Antibody substitutions against a putative house-cleaning NTP pyrophosphatase

The target is a putative house-cleaning NTP pyrophosphatase (Maf/HAM1 superfamily) from Glaciimonas, possibly a single domain of it: MNDTQNLPPLPDRLSVDPRSPYHNAAIFEHHVGIKLNDKERFDVEEYCISEGWIKVAAGKALDRNGNPLMTKVKGTVEAFYR

The starting antibody Fv, numbered sequentially along each chain (H: marks heavy-chain residues, L: light-chain residues, and target residues have no prefix): VH: EVQLVQSGAEVKKPGASVKVSCKASGYQFTVGTIYWVRQAPGQGLEWIGEIITYDGETNFNEKFKSRATLTVDTSTSTAYLELSSLRSEDTAVYYCARGMFFFYWGQGTLVTVSS VL: DIQMTQSPSSLSASVGDRVTITCKASQNVNFRLAWFQQKPGKAPKGLIYSVSALLSGVPSRFSGSGSGTDFTLTISSLQPEDFATYYCQQQRFNIVTFGQGTKVEIK

This is the structural model for those sequences.
């Protein structure tokens, strides 16, 4: 039995964007790792396990609100505390 | 409550090595990445590297890659930075930090390298 | 390499002033931008993460804004306890870079 019982459960969907309803500050007190198709990624801005995608920045492009433009990359997603 | 408690100040001669410890306290087994940062007197913050506690994988600032060694003892929730071939330019306060955005910082460890 | 350049390097201001510090990244850092406060002899303390999210216990006079490469930390009404050095930090692609710091001196 480990002593990490205070780690929040990692959700199905999580975003680093503070404006997102999927942002969760308590989780970001820790370091979240993401794998796509069993390969760890370090460029993930949002993930969804059940829908099977990650969001990554699409180069230097911005959306209409001035935020980085994101694109979805489909695959099998796994999230874990690093 | 999570705290990072570092080992005490060190005085070293050029060419020696130093090993700084960083213990996570609060009686919880800590899983996550430990970051290391240093600050020379009157200077800014410089990232040294990081270690992933569950498998020991490391990622370094290229500047330190040849001289720095990061290790973790998960049974004691303690991370270690060892810096070898010390020079006077390595005189600095060394910090550990944790959390994706460095939410938690240790108190710092002064390492002085002098002849 | 992503380089972070802060402006100004130092400033003096009076209690009650609005203080603005800027941070420019050499390339897009997305939302992976944080701000830290450091008082003399102390470890840095986080203020803002993900560009604009305030850490718990940080006074609401602190705010962050910006996107992509250009970011701003604002102190809306400077207090005596805000005398410190401020650093921006980016961590895109699992590489961490700090700005060179901005020293805020209280008149």
């Amino acid at each position: 039995m480990n002593d990490t019982q205070n780690l929040p459960p990692l959700p199905d969907r999580l975003s680093v964007d503070p404006r997102s309803p999927y942002h969760n500050a308590a989780i970001f007190e820790h370091h979240v790792g993401i794998k796509l198709n069993d390969k760890e990624r370090f460029d993930v801005e949002e993930y969804c396990i059940s829908e099977g995608w990650i969001k990554v920045a699409a180069g230097k492009a911005l959306d209409r609100n001035g935020n980085p433009l994101m694109t979805k990359v489909k695959g099998t997603v796994e999230a874990f505390y690093r | 409550e999570v705290q990072l408690v570092q080992s005490g100040a060190e005085v070293k001669k050029p060419g020696a090595s130093v090993k700084v410890s960083c213990k996570a306290s609060g009686y919880q087994f800590t899983v996550g990445t430990i970051y290391w940062v240093r600050q020379a007197p009157g200077q800014g913050l410089e990232w040294i590297g990081e270690i992933i506690t569950y498998d020991g994988e490391t990622n370094f600032n290229e500047k330190f890659k040849s001289r720095a060694t990061l290790t973790v003892d998960t049974s004691t929730s303690t991370a270690y930075l060892e810096l070898s071939s010390l020079r006077s330019e390595d005189t600095a306060v060394y910090y550990c930090a944790r959390g994706m955005f460095f939410f938690y910082w240790g108190q710092g460890t002064l390492v002085t390298v002098s002849s | 390499d992503i380089q972070m350049t802060q402006s100004p390097s130092s400033l003096s201001a009076s209690v009650g002033d609005r203080v603005t510090i800027t941070c420019k990244a050499s390339q897009n850092v997305n939302f992976r931008l944080a701000w830290f406060q450091q008082k003399p002899g102390k470890a840095p303390k986080g203020l803002i993460y993900s560009v604009s999210a305030l850490l718990s216990g940080v006074p609401s006079r602190f705010s962050g804004s910006g996107s992509g490469t250009d970011f701003t930390l604002t102190i809306s009404s400077l207090q005596p306890e805000d005398f410190a050095t401020y650093y921006c930090q980016q961590q895109r692609f699992n590489i961490v870079t700090f700005g060179q710091g901005t020293k805020v001196e209280i008149k």

All structures and binding effects described here are computed predictions, not measurements.

The first round makes H:F103→D in CDR-H3, where the phenylalanine rests against F28 and E29 in a target helix. With this substitution, the binder is expected to bind far less tightly. No reliable pose emerges, but aspartate plausibly costs the ring packing while bringing a negative charge close to E29. The starting design remains the parent sequence.

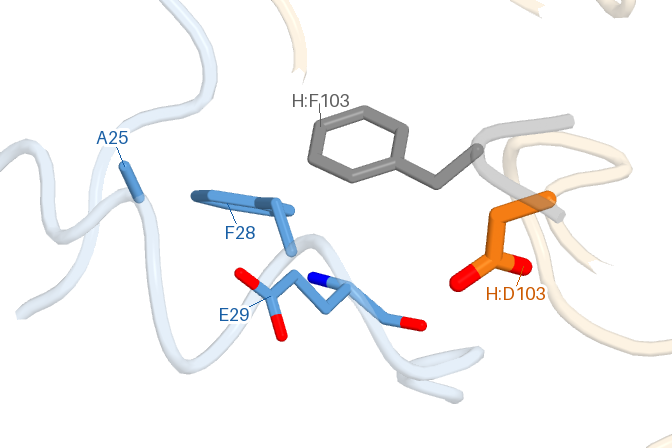
H:F103→D near A25, F28 and E29, with the old side chain in gray, the new one in orange and target residues in blue. Here and below, any dashes link polar atoms that lie close in one sampled model; the discussion ignores those that don't recur across predictions.

Round two tests L:F31→M in CDR-L1, replacing a ring that lies against V16, D17, P68 and M70. The predicted change in binding is negligible. Methionine only grazes V16, D17, P18, R19 and E45. Elsewhere, H:R98 gains a hydrogen bond to the E29 backbone and L:A53 meets P18, while H:Y35 and H:M100 lose their hold on H30 and H31. These shifts may cancel, and the parent sequence is kept.

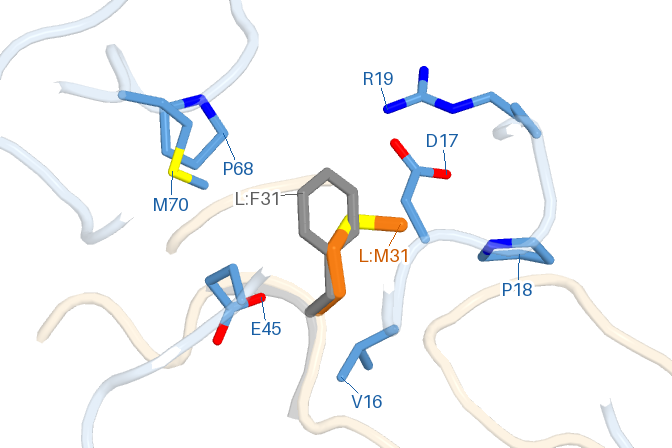
L:F31→M among V16, D17, P18, P68 and M70.

Round three combines L:N30→D + L:F31→Y. The asparagine hydrogen-bonds to E45 and touches P68, beside the patch covered by the phenylalanine. The variant's computed interaction is far weaker than that of the parent sequence, and its pose is uncertain. Repulsion between aspartate and E45 is a reasonable suspect, although the added tyrosine hydroxyl could also contribute. Neither substitution is retained.

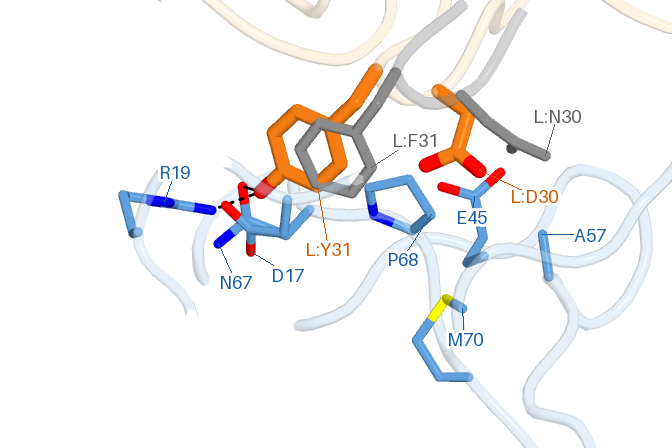
L:N30→D + L:F31→Y near D17, E45, P68 and M70.

In round four, L:R32→S replaces a CDR-L1 arginine that forms a salt bridge with E45 and a hydrogen bond to the V44 backbone. Predicted binding weakens. The model cannot place this variant with confidence, but serine is uncharged and probably too short to reach either partner. The arginine stays.

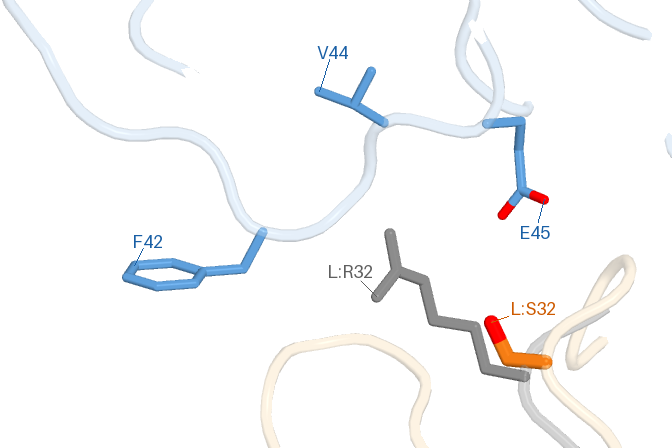
L:R32→S with F42, V44 and E45.

Round five pairs H:Y35→L + L:F31→I. The CDR-H1 tyrosine hydrogen-bonds to the target's H31, and the phenylalanine covers the patch around V16 and M70. The binder is expected to bind less tightly, with no dependable pose. Leucine cannot supply the hydrogen bond, and branched isoleucine may fit the patch poorly, but the effects cannot be separated. Both are discarded.

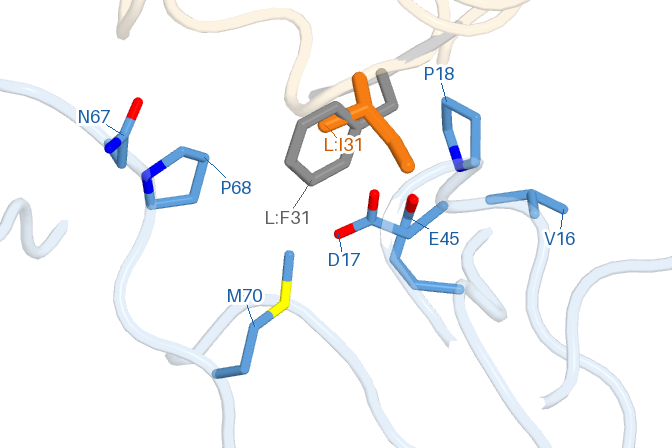
L:F31→I with V16, D17, P68 and M70.

Round six makes H:T33→Y + L:Y49→L. The CDR-H1 threonine packs against and hydrogen-bonds to H31, and its backbone pairs with that of R82. The framework tyrosine hydrogen-bonds to H23 and lies against H23, A25 and F28. Little or no change in affinity is predicted. H:Y33 packs against H31 and R82 without the hydrogen bonds, and L:L49 retains only A25. New light-chain contacts with R19, G59 and L62 may offset these and other losses. The parent sequence stands.

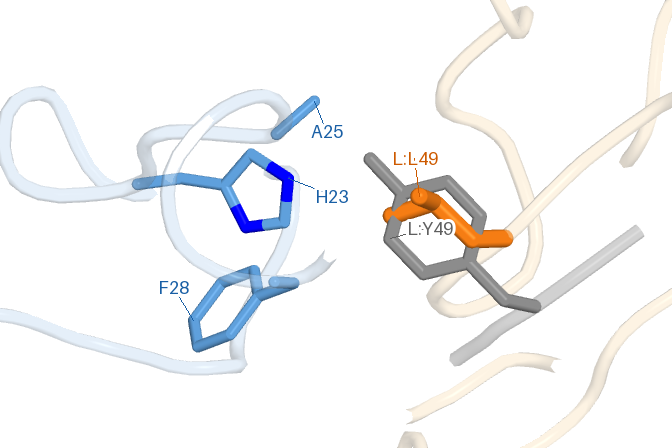
L:Y49→L beside H23, A25 and F28.

Round seven tries L:F31→V + L:S50→H. Both original residues meet V16: the phenylalanine by packing, and the CDR-L2 serine, which also touches P18, through a hydrogen bond to the target backbone. The modelled interaction loses much of its strength, and no trustworthy pose is found. Valine may cover too little surface, or histidine may crowd the serine's site. The pair is dropped.

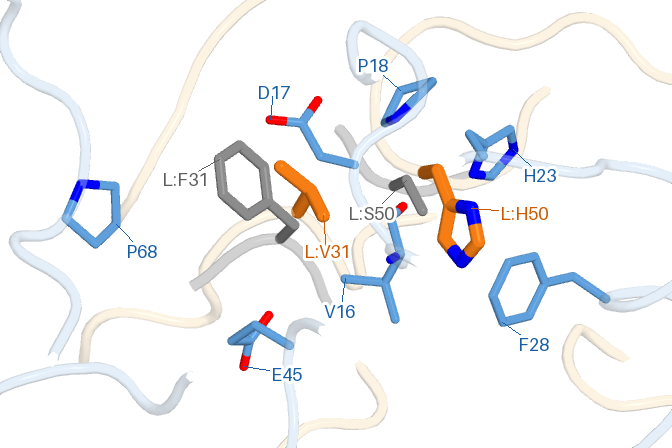
L:F31→V + L:S50→H around V16, D17, P18 and P68.

Round eight substitutes H:F103→H, at the ring that contacts F28 and E29. Predicted binding improves. Histidine still packs against E29 and adds a hydrogen bond to the F28 backbone. Unlike aspartate, it offers a flat ring with a hydrogen-bond donor, which probably suits this partly polar edge of the helix. The variant becomes the parent sequence.

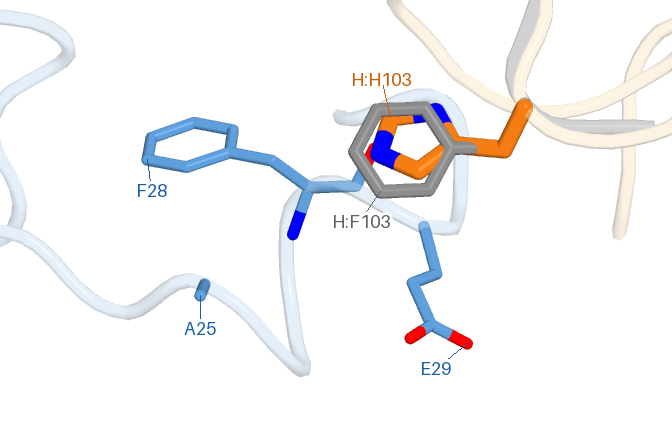
H:F103→H beside A25, F28 and E29.

Round nine combines L:N30→G + L:R92→Y. The asparagine contacts E45 and P68, whereas the CDR-L3 arginine only brushes A57. The binder is expected to bind more tightly. Glycine keeps just a faint contact with E45, while tyrosine packs against D43 and A57, and L:A53 reaches P18. The added ring surface may explain the gain, or glycine may let its loop settle; neither is tested alone. Both are carried forward.

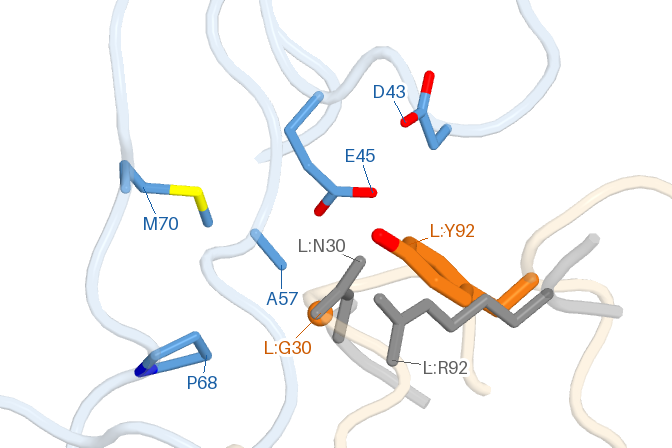
L:N30→G + L:R92→Y near D43, E45, A57 and P68.

Round ten makes H:Y54→R + H:M100→Q. The CDR-H2 tyrosine has no persistent target contact. The CDR-H3 methionine packs against F28 and H31, with its backbone bonded to that of F28. The computed change is an increase in affinity. Arginine hydrogen-bonds to the Y81 backbone and lies along R82. Glutamine keeps the F28 contacts, adds main-chain pairing with H30 and hydrogen-bonds to the V32 backbone, while H:R98 gains a bond to Q5. Long polar side chains seem well suited to reaching these backbone groups, though the credit cannot be divided. Both enter the parent sequence.

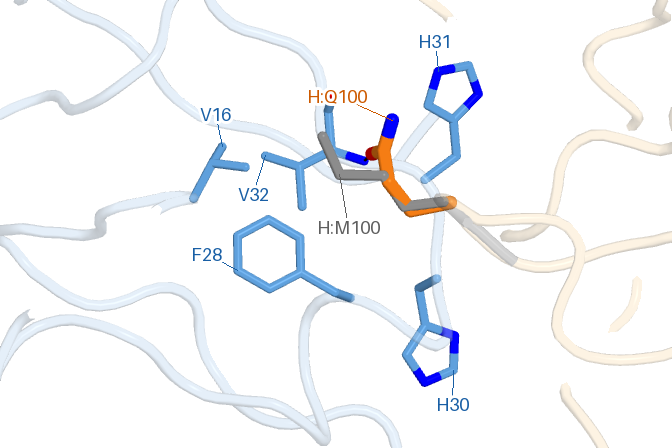
H:M100→Q with F28, H30, H31 and V32.

Round eleven tests H:Q100→R + L:S50→Y. The glutamine is hydrogen-bonded to the backbone of F28, H30 and V32, and the serine to that of V16. The predicted interaction falls far below that of the parent sequence. Arginine merely packs against H31. Tyrosine spreads over V16, P18, H23 and F28 but loses the hydrogen bond, and heavy-chain bonds to Q5 also disappear. Extra bulk apparently cannot replace well-placed polar contacts, and the pair is set aside.

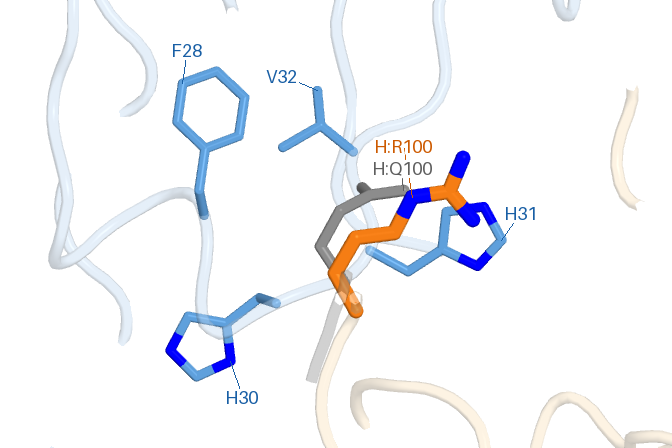
H:Q100→R with F28, H30, H31 and V32.

Round twelve introduces H:E50→D + H:G99→R. The CDR-H2 glutamate lightly touches H31, and the CDR-H3 glycine skims F28, E29 and H30. Modelled binding weakens sharply. Aspartate makes no lasting contact, while arginine gains a salt bridge with E29 and a hydrogen bond to its backbone. Despite other new contacts with D3 and R82, H:G26 loses Q5, H:V31 loses Y81 and H:T33 no longer packs against H31. Accommodating arginine may displace CDR-H1, although the shorter acid could share the blame. Neither is kept.

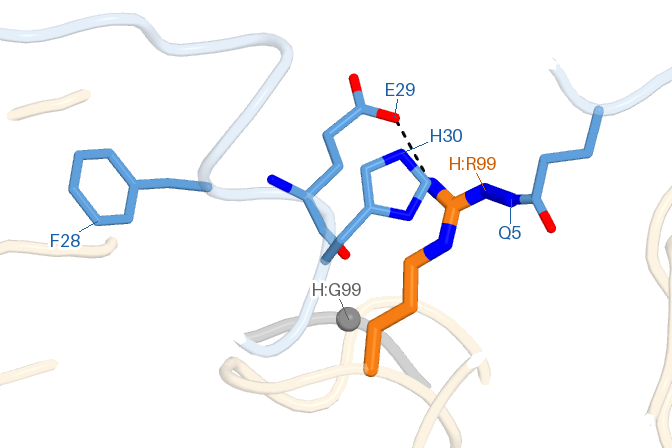
H:G99→R near Q5, F28, E29 and H30.

Round thirteen makes H:H103→S + L:S50→V. The histidine packs against E29 and bonds to the F28 backbone; the serine bonds to the V16 backbone and touches V16 and P18. The binder is expected to bind much less tightly. H:S103 loses steady contact with the target, and valine preserves the packing but has no hydroxyl for the hydrogen bond. Bonds from H:G26 and H:R98 to Q5, and from H:Q100 to F28, also vanish. Either substitution could loosen the fit, so the cause is unresolved. The parent sequence is unchanged.

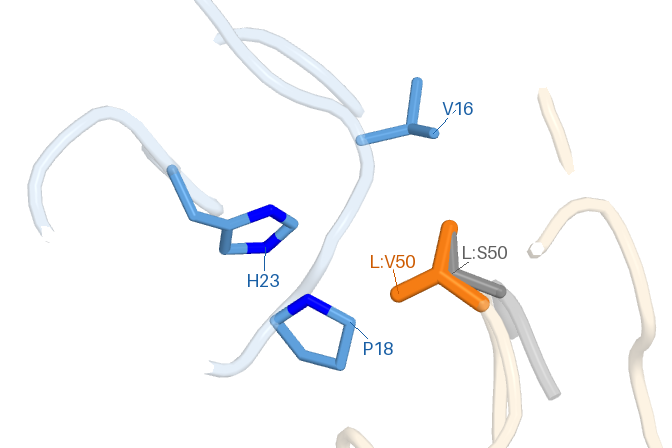
L:S50→V beside V16, P18 and H23.

Round fourteen pairs H:F101→W + L:N94→P. The CDR-H3 phenylalanine grazes V16 and F28, and the CDR-L3 asparagine rests against F42. A large decrease in affinity is predicted. Tryptophan only brushes F28, proline loses F42, and heavy-chain hydrogen bonds to Q5 and the E29 backbone are lost. The larger ring or the rigid proline may distort its loop, but the local contacts do not fully explain so large an effect. Both are discarded.

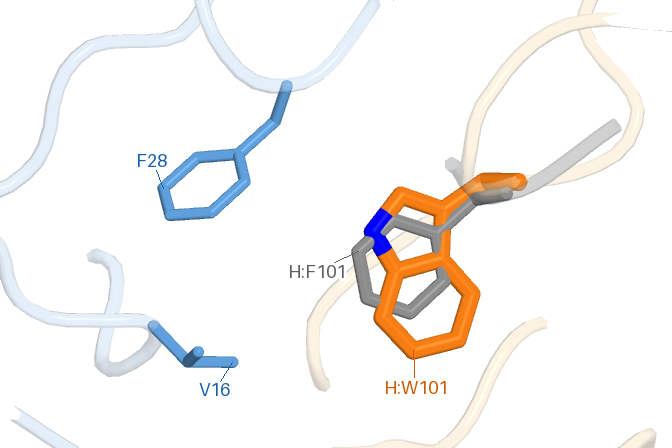
H:F101→W near V16 and F28.

Round fifteen makes L:R32→V, removing the arginine that engages E45 and the V44 backbone. The computed interaction loses strength against the parent sequence. Valine scarcely reaches E45, and new hydrogen bonds from L:Y92 to the backbone of D43 and A57 evidently do not compensate. Together with the serine result, this suggests that the position needs arginine's reach and positive charge. The substitution is not adopted.

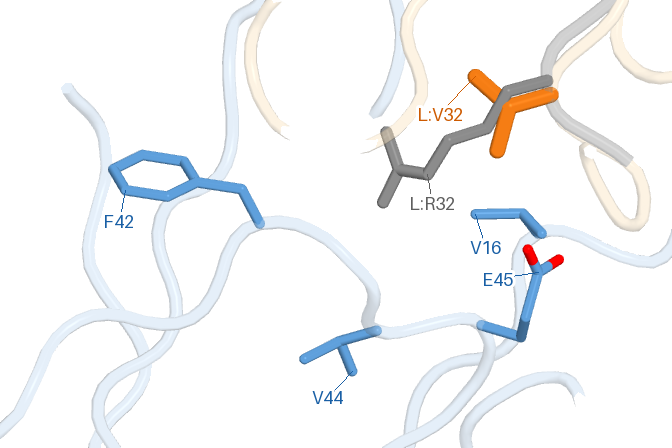
L:R32→V with V16, F42, V44 and E45.

The best design is the parent sequence from round ten, carrying H:Y54→R + H:M100→Q + H:H103 in place of phenylalanine, together with L:N30→G + L:R92→Y. It is predicted to bind far more tightly than the starting design, with moderate confidence in the modelled interface.

Its sequence is: VH: EVQLVQSGAEVKKPGASVKVSCKASGYQFTVGTIYWVRQAPGQGLEWIGEIITRDGETNFNEKFKSRATLTVDTSTSTAYLELSSLRSEDTAVYYCARGQFFHYWGQGTLVTVSS VL: DIQMTQSPSSLSASVGDRVTITCKASQNVGFRLAWFQQKPGKAPKGLIYSVSALLSGVPSRFSGSGSGTDFTLTISSLQPEDFATYYCQQQYFNIVTFGQGTKVEIK

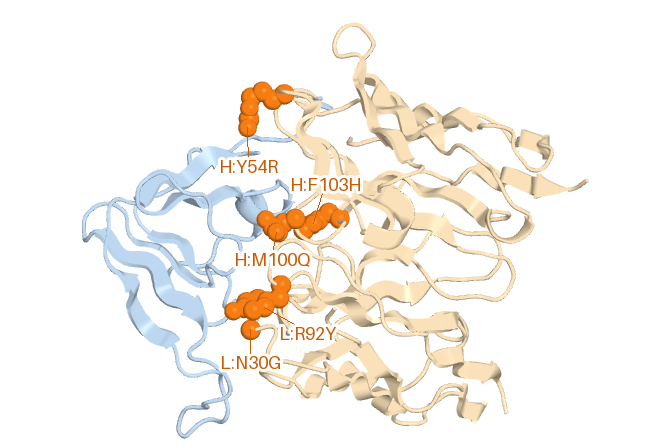
The final complex, with the target in pale blue, the binder in pale orange and side chains that differ from the start as orange spheres.

The predictions favor a binder that hydrogen-bonds to the target's backbone and complements its acidic residues. The clearest preferences, from single substitutions, are for arginine at L:32, facing V44 and E45, and for a ring with a hydrogen-bond donor, histidine, at H:103, facing F28 and E29. Paired substitutions suggest glutamine at H:100 for the F28 to V32 stretch, arginine at H:54 for Y81 and R82, and tyrosine at L:92 for D43, alongside glycine at L:30. They also support keeping the small hydroxyl of L:S50 against V16 and the hydrogen bond from H:Y35 to H31. The patch around V16 and M70 accepts phenylalanine at L:31, and methionine serves about as well.

The predictions disfavor aspartate beside E29 and short, uncharged side chains at L:32. Less certainly, because these came in pairs, they disfavor aspartate beside E45, valine or isoleucine at L:31, proline at L:94, and added bulk at L:50 or H:99 to H:101. A new salt bridge or broader packing appears to be of little use when it comes at the expense of the surrounding hydrogen bonds.